# Side-chain chemistry of a nanobody against a Mur ligase N-terminal domain

The site considered here mixes two kinds of chemistry. A helix displays small alanines among larger hydrophobic and charged side chains, while neighbouring loops present a tyrosine, a leucine, an aspartate and arginines. A binder must cover the nonpolar surface without stranding polar groups away from water. The target is a Mur ligase N-terminal catalytic domain-containing protein from a Chloroflexota bacterium, and the binder is a 120-residue nanobody (VHH). All structures and binding effects here are computed, not measured.

Target sequence: MRLDELARGAGAVLEGDPEVEITGIAYDSRRVSPGDLFVAVHGLHVDGHHYVGDAVAKGAAAIALERRVEVPKGVAVLRMPSTRIGLAELSAEFYGPVR

Starting nanobody: EVQLAESGGGLVEPGGSLRLSCAASGRIFLTALMGWGRQAPGKQRELVATIDIVGDAKYVDSVKGRFTISRDNAKNTVYLQMNSLKPEDTAVYYCNALARLLSGTTDDSWGQGTQVTVSS

Numbering runs sequentially along each chain and follows no antibody scheme. Each step mutates the incumbent, the best binder so far, and is compared with it.

## 1. L98D

The binder receives L98D in CDR3, and the predicted outcome is a large decline in binding. L98 lies against R84 and A88 of the target helix, whereas the variant cannot be placed reliably. Aspartate might in principle pair with the arginine, but losing nonpolar cover and burying a charge probably cost more. The starting design remains the incumbent.

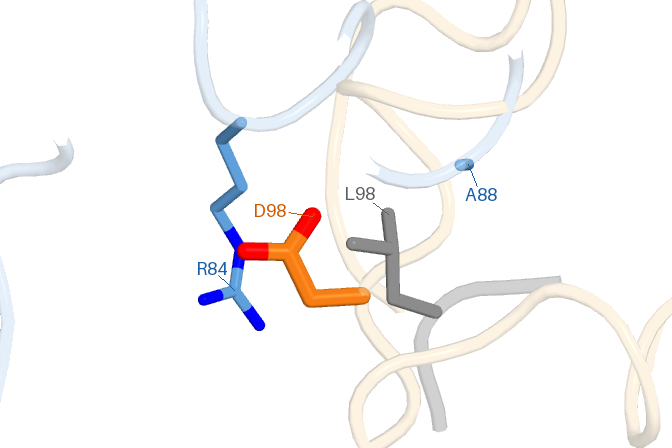
L98D laid onto the earlier design's pose near target R84 and A88, with the old side chain gray, the new one orange and target residues blue. These views use one predicted model apiece and draw its polar contacts as dashes; the text goes by what most predictions agree on, which may be fewer bonds.

## 2. L33Q + T106I

In summary, L33Q + T106I is a major predicted setback. In the incumbent, L33 of CDR1 rests on target Y27, and T106 of CDR3 on target I85 and A88. The variant has no dependable binding geometry. A polar amide beside the ring or extra bulk against the helix could be responsible, and neither mutation is kept.

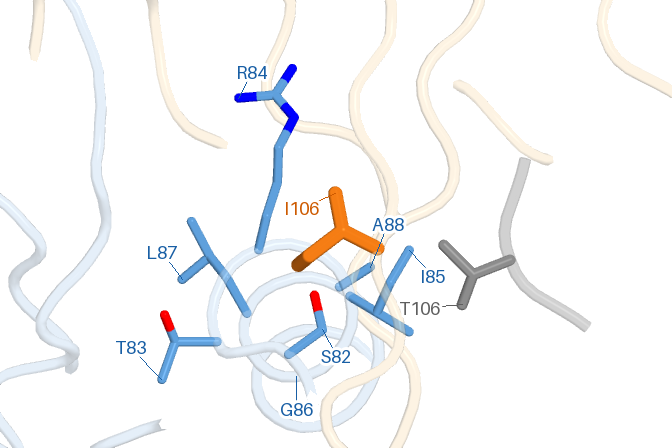
T106I laid onto the earlier design's pose, beside target residues S82 to A88.

## 3. F29Y + K58M

By calculation, F29Y + K58M appears to boost binding greatly. Both positions keep their partners: the CDR1 ring meets target A92, G96 and P97, and the CDR2 side chain meets target Y27, D28 and L44. Elsewhere, binder L33 gains target L87, and binder T50 adds packing and a backbone hydrogen bond with target Y27. The fit seems closer overall, although neither the added hydroxyl nor the removed charge can be credited alone. This variant becomes the incumbent.

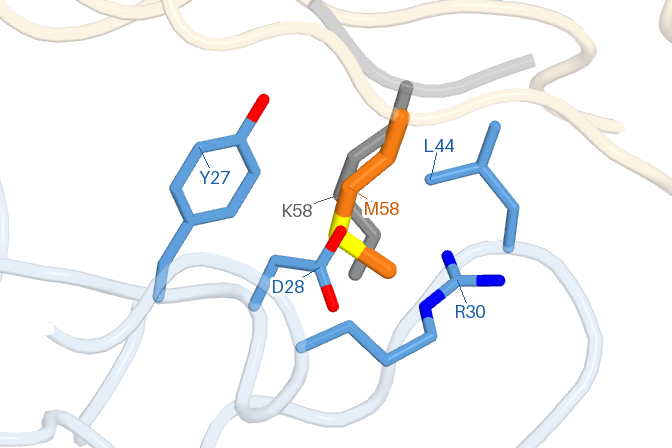
K58M with target Y27, D28, R30 and L44.

## 4. L33N

If L33N is introduced, binding is expected to weaken sharply. L33 now bridges target Y27 and L87, and with asparagine no reliable complex emerges. This single mutation suggests that a short, polar amide cannot replace leucine between an aromatic and an aliphatic neighbour. Leucine stays.

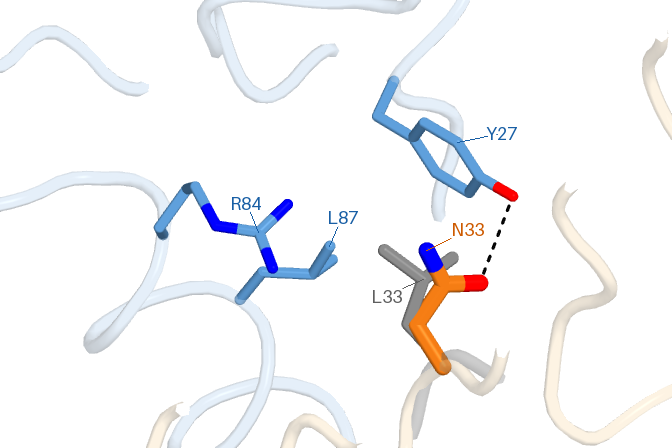
L33N with target Y27, R84 and L87.

## 5. N96W

Put simply, N96W makes the modelled binder hold the target less tightly. N96 in CDR3 hydrogen-bonds to target R84, whereas tryptophan only grazes it, and binder T50 also loses its packing against target Y27. An indole can stack on arginine, but here it apparently fails to replace the amide's hydrogen bond. The incumbent is unchanged.

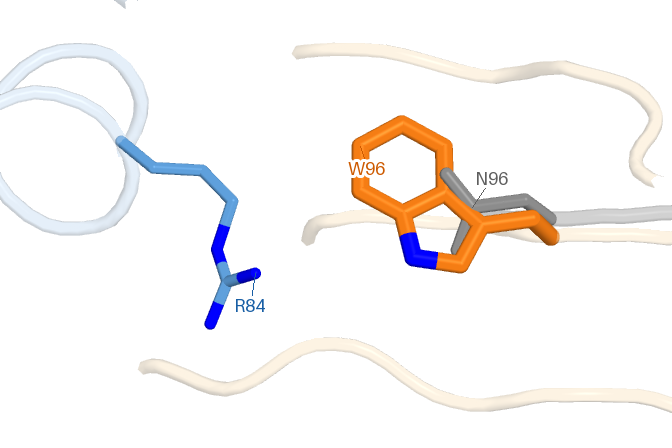
N96W beside target R84.

## 6. V54P

Were the binder to take on V54P, the predicted result would be better binding. Valine and proline at this CDR2 position both sit against target Y95, so the contacts do not explain the gain. Proline may stiffen the loop in a useful shape, and its ring often pairs well with aromatic faces. V54P is carried forward.

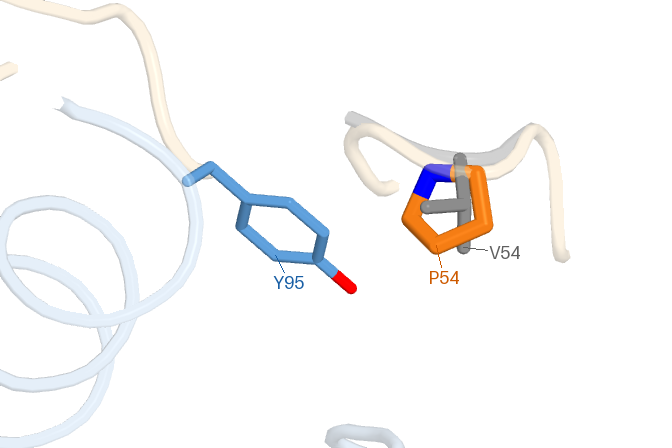
V54P beside target Y95.

## 7. P54D

With P54D, the computed outcome for binding is a decline. Aspartate stays against target Y95 and even adds a hydrogen bond to it. That bond evidently does not pay for partly dehydrating a carboxylate, or for losing proline's restraint on the loop. Proline is retained.

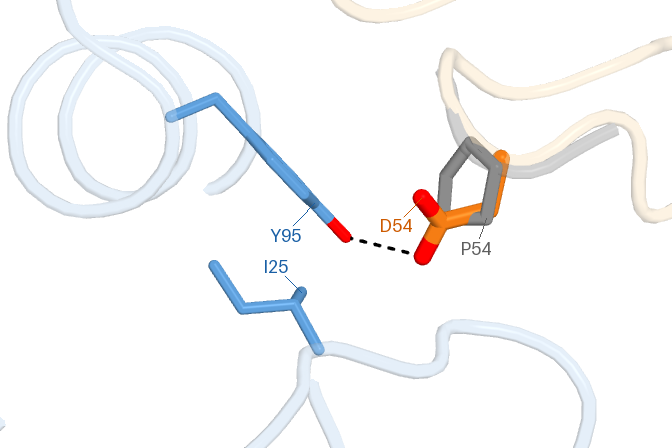
P54D with target I25 and Y95.

## 8. T31I + D56S

The predicted verdict on T31I + D56S is an improvement. Binder position 31, in CDR1, has no persistent target contact as either residue. Position 56, in CDR2, keeps its backbone hydrogen bond to target Y27. Removing a negative charge near target D28 may help, as may an indirect effect on CDR1, but the unchanged contacts settle nothing. Both mutations join the incumbent.

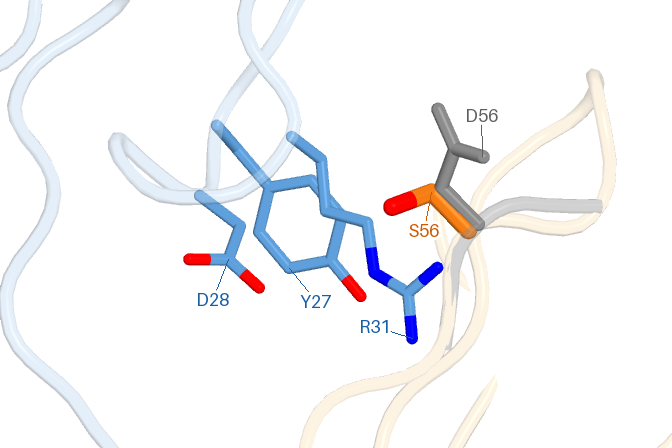
D56S with target Y27, D28 and R31.

## 9. I51V

In the model, I51V appears to be neutral for binding. Isoleucine and valine at this CDR2 position each just brush target Y27, so removing one carbon presumably costs the interface little. The incumbent keeps isoleucine.

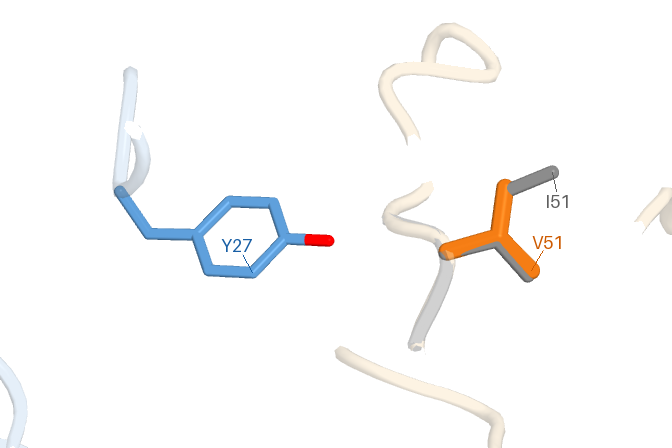
I51V near target Y27.

## 10. L33Y + I53D

Introducing L33Y + I53D is predicted to weaken binding severely. The incumbent sets L33 against target Y27 and L87, and I53 of CDR2 against target Y95, while the variant finds no well-defined position. Tyrosine may be too large for the first space, and aspartate too polar for the second. Their effects cannot be separated, and both are dropped.

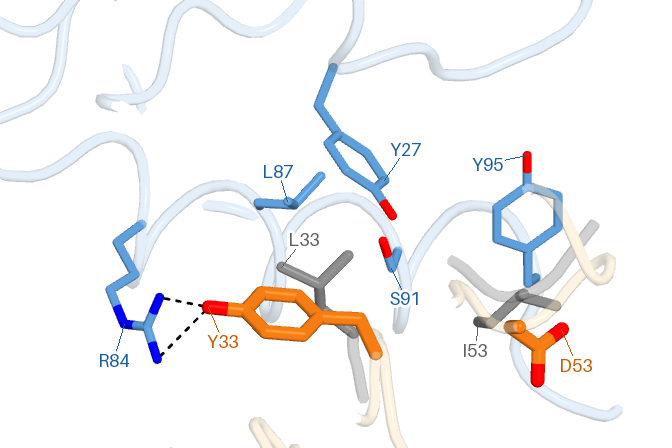
L33Y + I53D with target Y27, R84, L87, S91 and Y95.

## 11. T106Y + D108F

In short, T106Y + D108F is expected to make the binder stick far less tightly. In CDR3, T106 contacts target I85 and D108 forms a salt bridge with target R84. With two aromatic rings in their place, the complex cannot be modelled with confidence. Phenylalanine cannot supply the counter-charge, and tyrosine may crowd the helix. The incumbent stands.

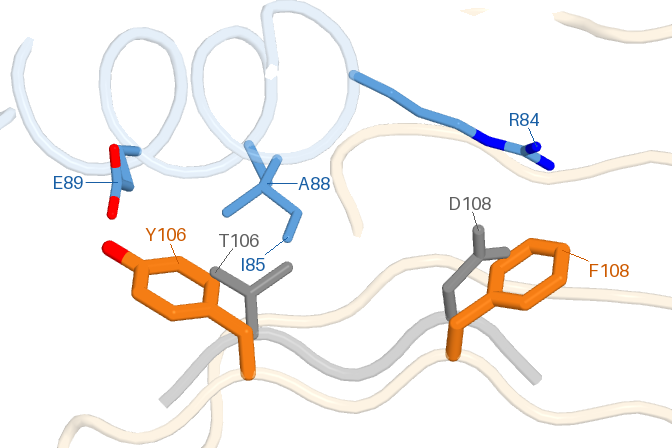
T106Y + D108F with target R84, I85, A88 and E89.

## 12. A57L + M58F

Were A57L + M58F adopted in CDR2, the calculated result would be a large loss of binding. Position 57 goes from marginal contact to a backbone hydrogen bond with target R31. However, F58 only skims target Y27, D28 and R30, where methionine lay firmly against the first two.

Binder W110 gains target L44, but binder V60 loses it. Binder L33 also leaves target L87, and binder T50 loses its backbone bond to target Y27. Such scattered changes suggest that the added bulk shifts the whole nanobody. Neither mutation is kept.

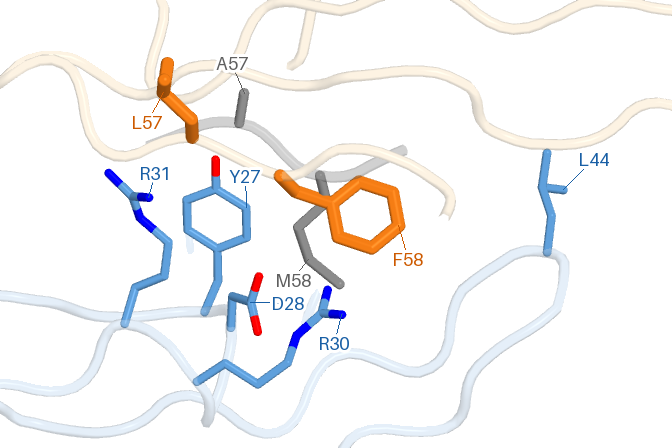
A57L + M58F with target Y27, D28, R30, R31 and L44.

## 13. I53R + D108N

The binder receives I53R + D108N, and predicted binding falls steeply. Arginine still lies against target Y95, as isoleucine does, but N108 has no lasting contact where aspartate pairs with target R84. The missing salt bridge is the visible loss and a plausible cause, although a charge at position 53 may contribute. The pair is discarded.

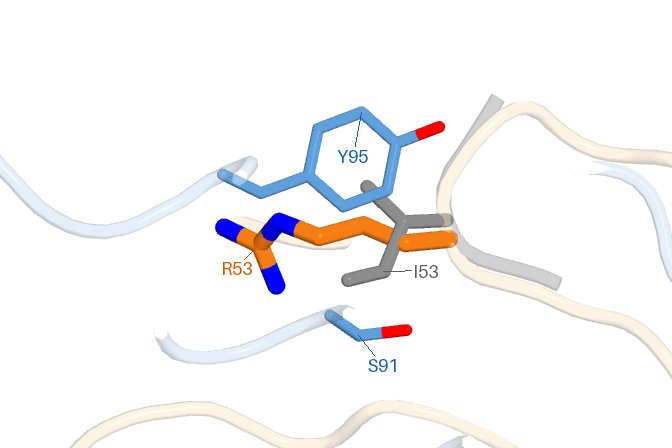
I53R with target S91 and Y95.

## 14. Y29F + T106L

Y29F + T106L amounts to a large computed setback. Phenylalanine keeps tyrosine's partners, target A92, G96 and P97, and L106 adds target E89 to threonine's contact with target I85. No contact disappears, so the cause is unclear. The tyrosine hydroxyl may matter, or leucine may sit poorly beside a carboxylate. The incumbent keeps Y29 and T106.

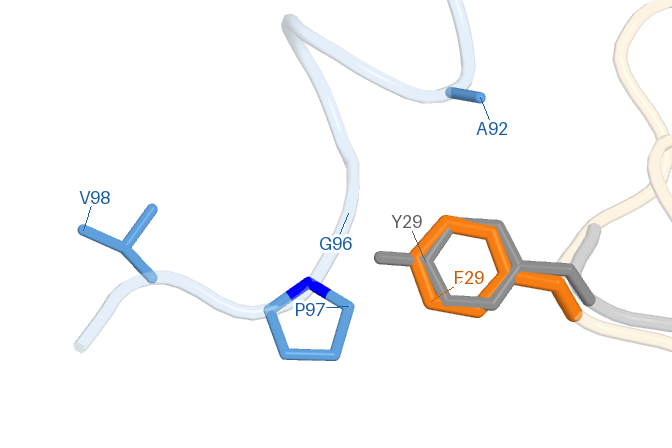
Y29F with target A92, G96, P97 and V98.

## 15. L98Q + T106V

According to the model, L98Q + T106V appears to compromise binding heavily. Q98 stays against target R84 and hydrogen-bonds to its backbone, but gives up leucine's contact with target A88. V106 reaches target A88 and E89 as well as I85. Meanwhile, binder N96 loses its hydrogen bond to target R84, and binder Y29 leaves target P97. The new contacts seem not to offset these losses, and the pair is set aside.

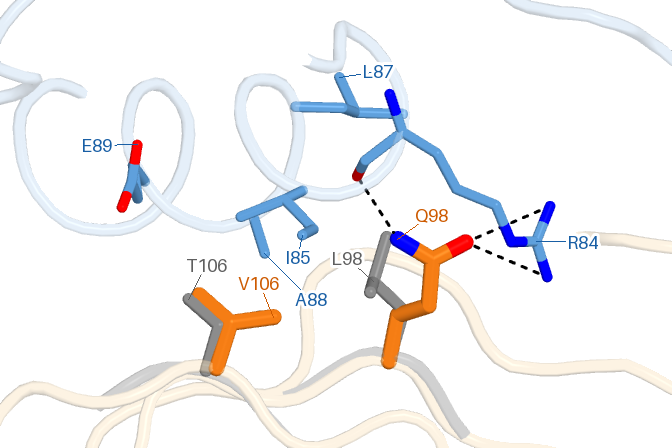
L98Q + T106V with target R84, I85, L87, A88 and E89.

## 16. L98Q

If L98Q is introduced alone, binding is predicted to weaken greatly. Glutamine again keeps target R84 and loses target A88, so the decline in step 15 does not require T106V. Together with L98D, this suggests that the position needs nonpolar bulk over the alanine, which even an uncharged polar residue cannot provide. L98 stays.

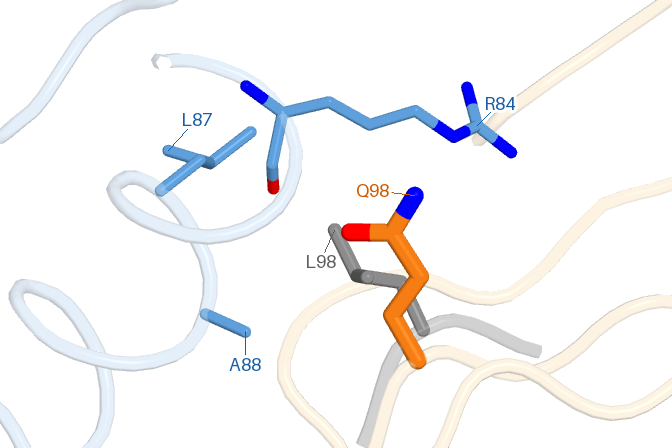
L98Q with target R84, L87 and A88.

## 17. Y29W + L30W

Put plainly, Y29W + L30W gives the binder a much looser predicted grip. In CDR1, W30 keeps leucine's contacts with target S91, A92 and Y95, hydrogen-bonds to S91, and spreads onto target G96 and P97. W29 retains only target P97, losing A92 and G96.

Binder R100 gains target A88 and a salt bridge with target E89, while binder L33 loses target L87. The adjacent indoles may compete for the same surface and displace the loop. The incumbent is retained.

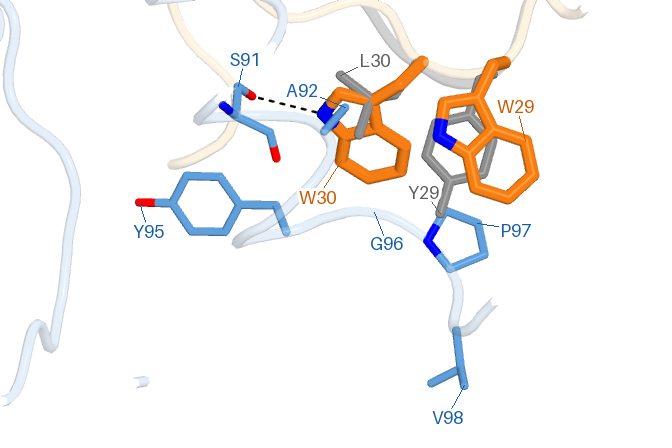
Y29W + L30W with target S91, A92, Y95, G96, P97 and V98.

## 18. S56N + M58K

Were the binder to take on S56N + M58K, essentially no change in binding would be expected. N56 preserves the backbone hydrogen bond to target Y27. K58 contacts target Y27 and D28, as methionine does, and adds target L44, while binder V60 gains target H45. The tolerated return of lysine hints that F29Y drives the gain in step 3, although S56N prevents a clean test. The incumbent stays.

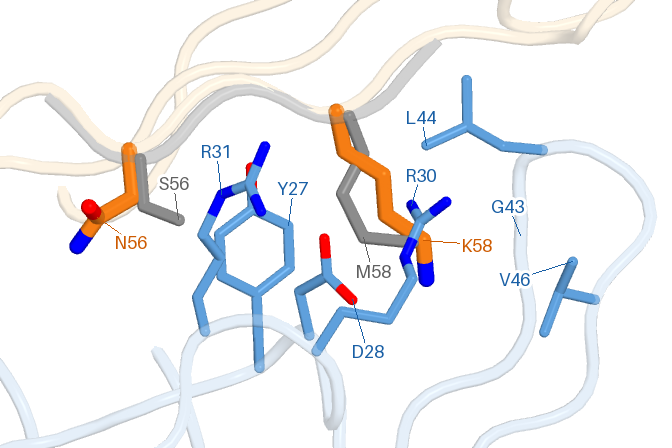
S56N + M58K with target Y27, D28, R30, R31, G43, L44 and V46.

## The final design and what the target favors

The best design is the incumbent from step 8, carrying F29Y + T31I + V54P + D56S + K58M. It is predicted to bind far better than the starting nanobody, with a confidently modelled interface.

Final nanobody: EVQLAESGGGLVEPGGSLRLSCAASGRIYLIALMGWGRQAPGKQRELVATIDIPGSAMYVDSVKGRFTISRDNAKNTVYLQMNSLKPEDTAVYYCNALARLLSGTTDDSWGQGTQVTVSS

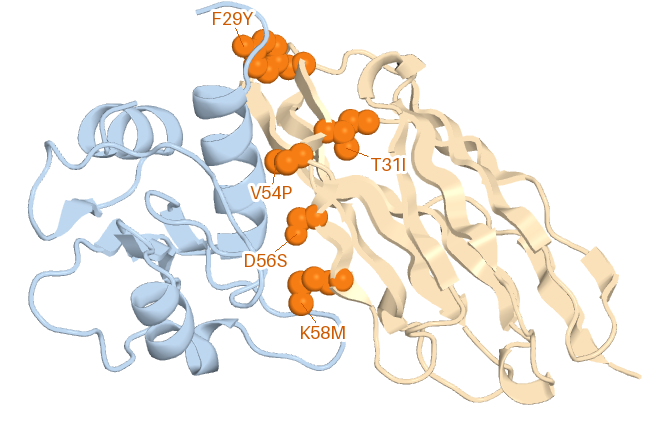
The final complex, with the target pale blue, the binder pale orange and the side chains that differ from the start as orange spheres.

Along the target helix, the predictions favor moderately sized nonpolar side chains. Single mutations give the clearest support to binder L33, between target Y27 and L87, and binder L98, over target R84 and A88. Target R84 also calls for polar partners: the amide of binder N96 and, on evidence from paired mutations only, the carboxylate of binder D108.

Toward the end of the helix, the favored arrangement has binder Y29 over target A92, G96 and P97, with binder L30, I53 and P54 around target Y95. Proline outperforms both valine and aspartate at position 54. Target Y27 takes hydrogen bonds from binder T50 and S56 and lies against binder position 58, where a flexible methionine or lysine appears suitable. Threonine is the safest choice at binder position 106, since every variant replacing it fares far worse, though always alongside another mutation.

The predictions argue against polar residues at binder positions 33 and 98, loss of the partners of target R84, and larger aromatic rings crowded into the interface. They also give no reason to value an extra hydrogen bond or salt bridge that comes at the expense of existing nonpolar contact.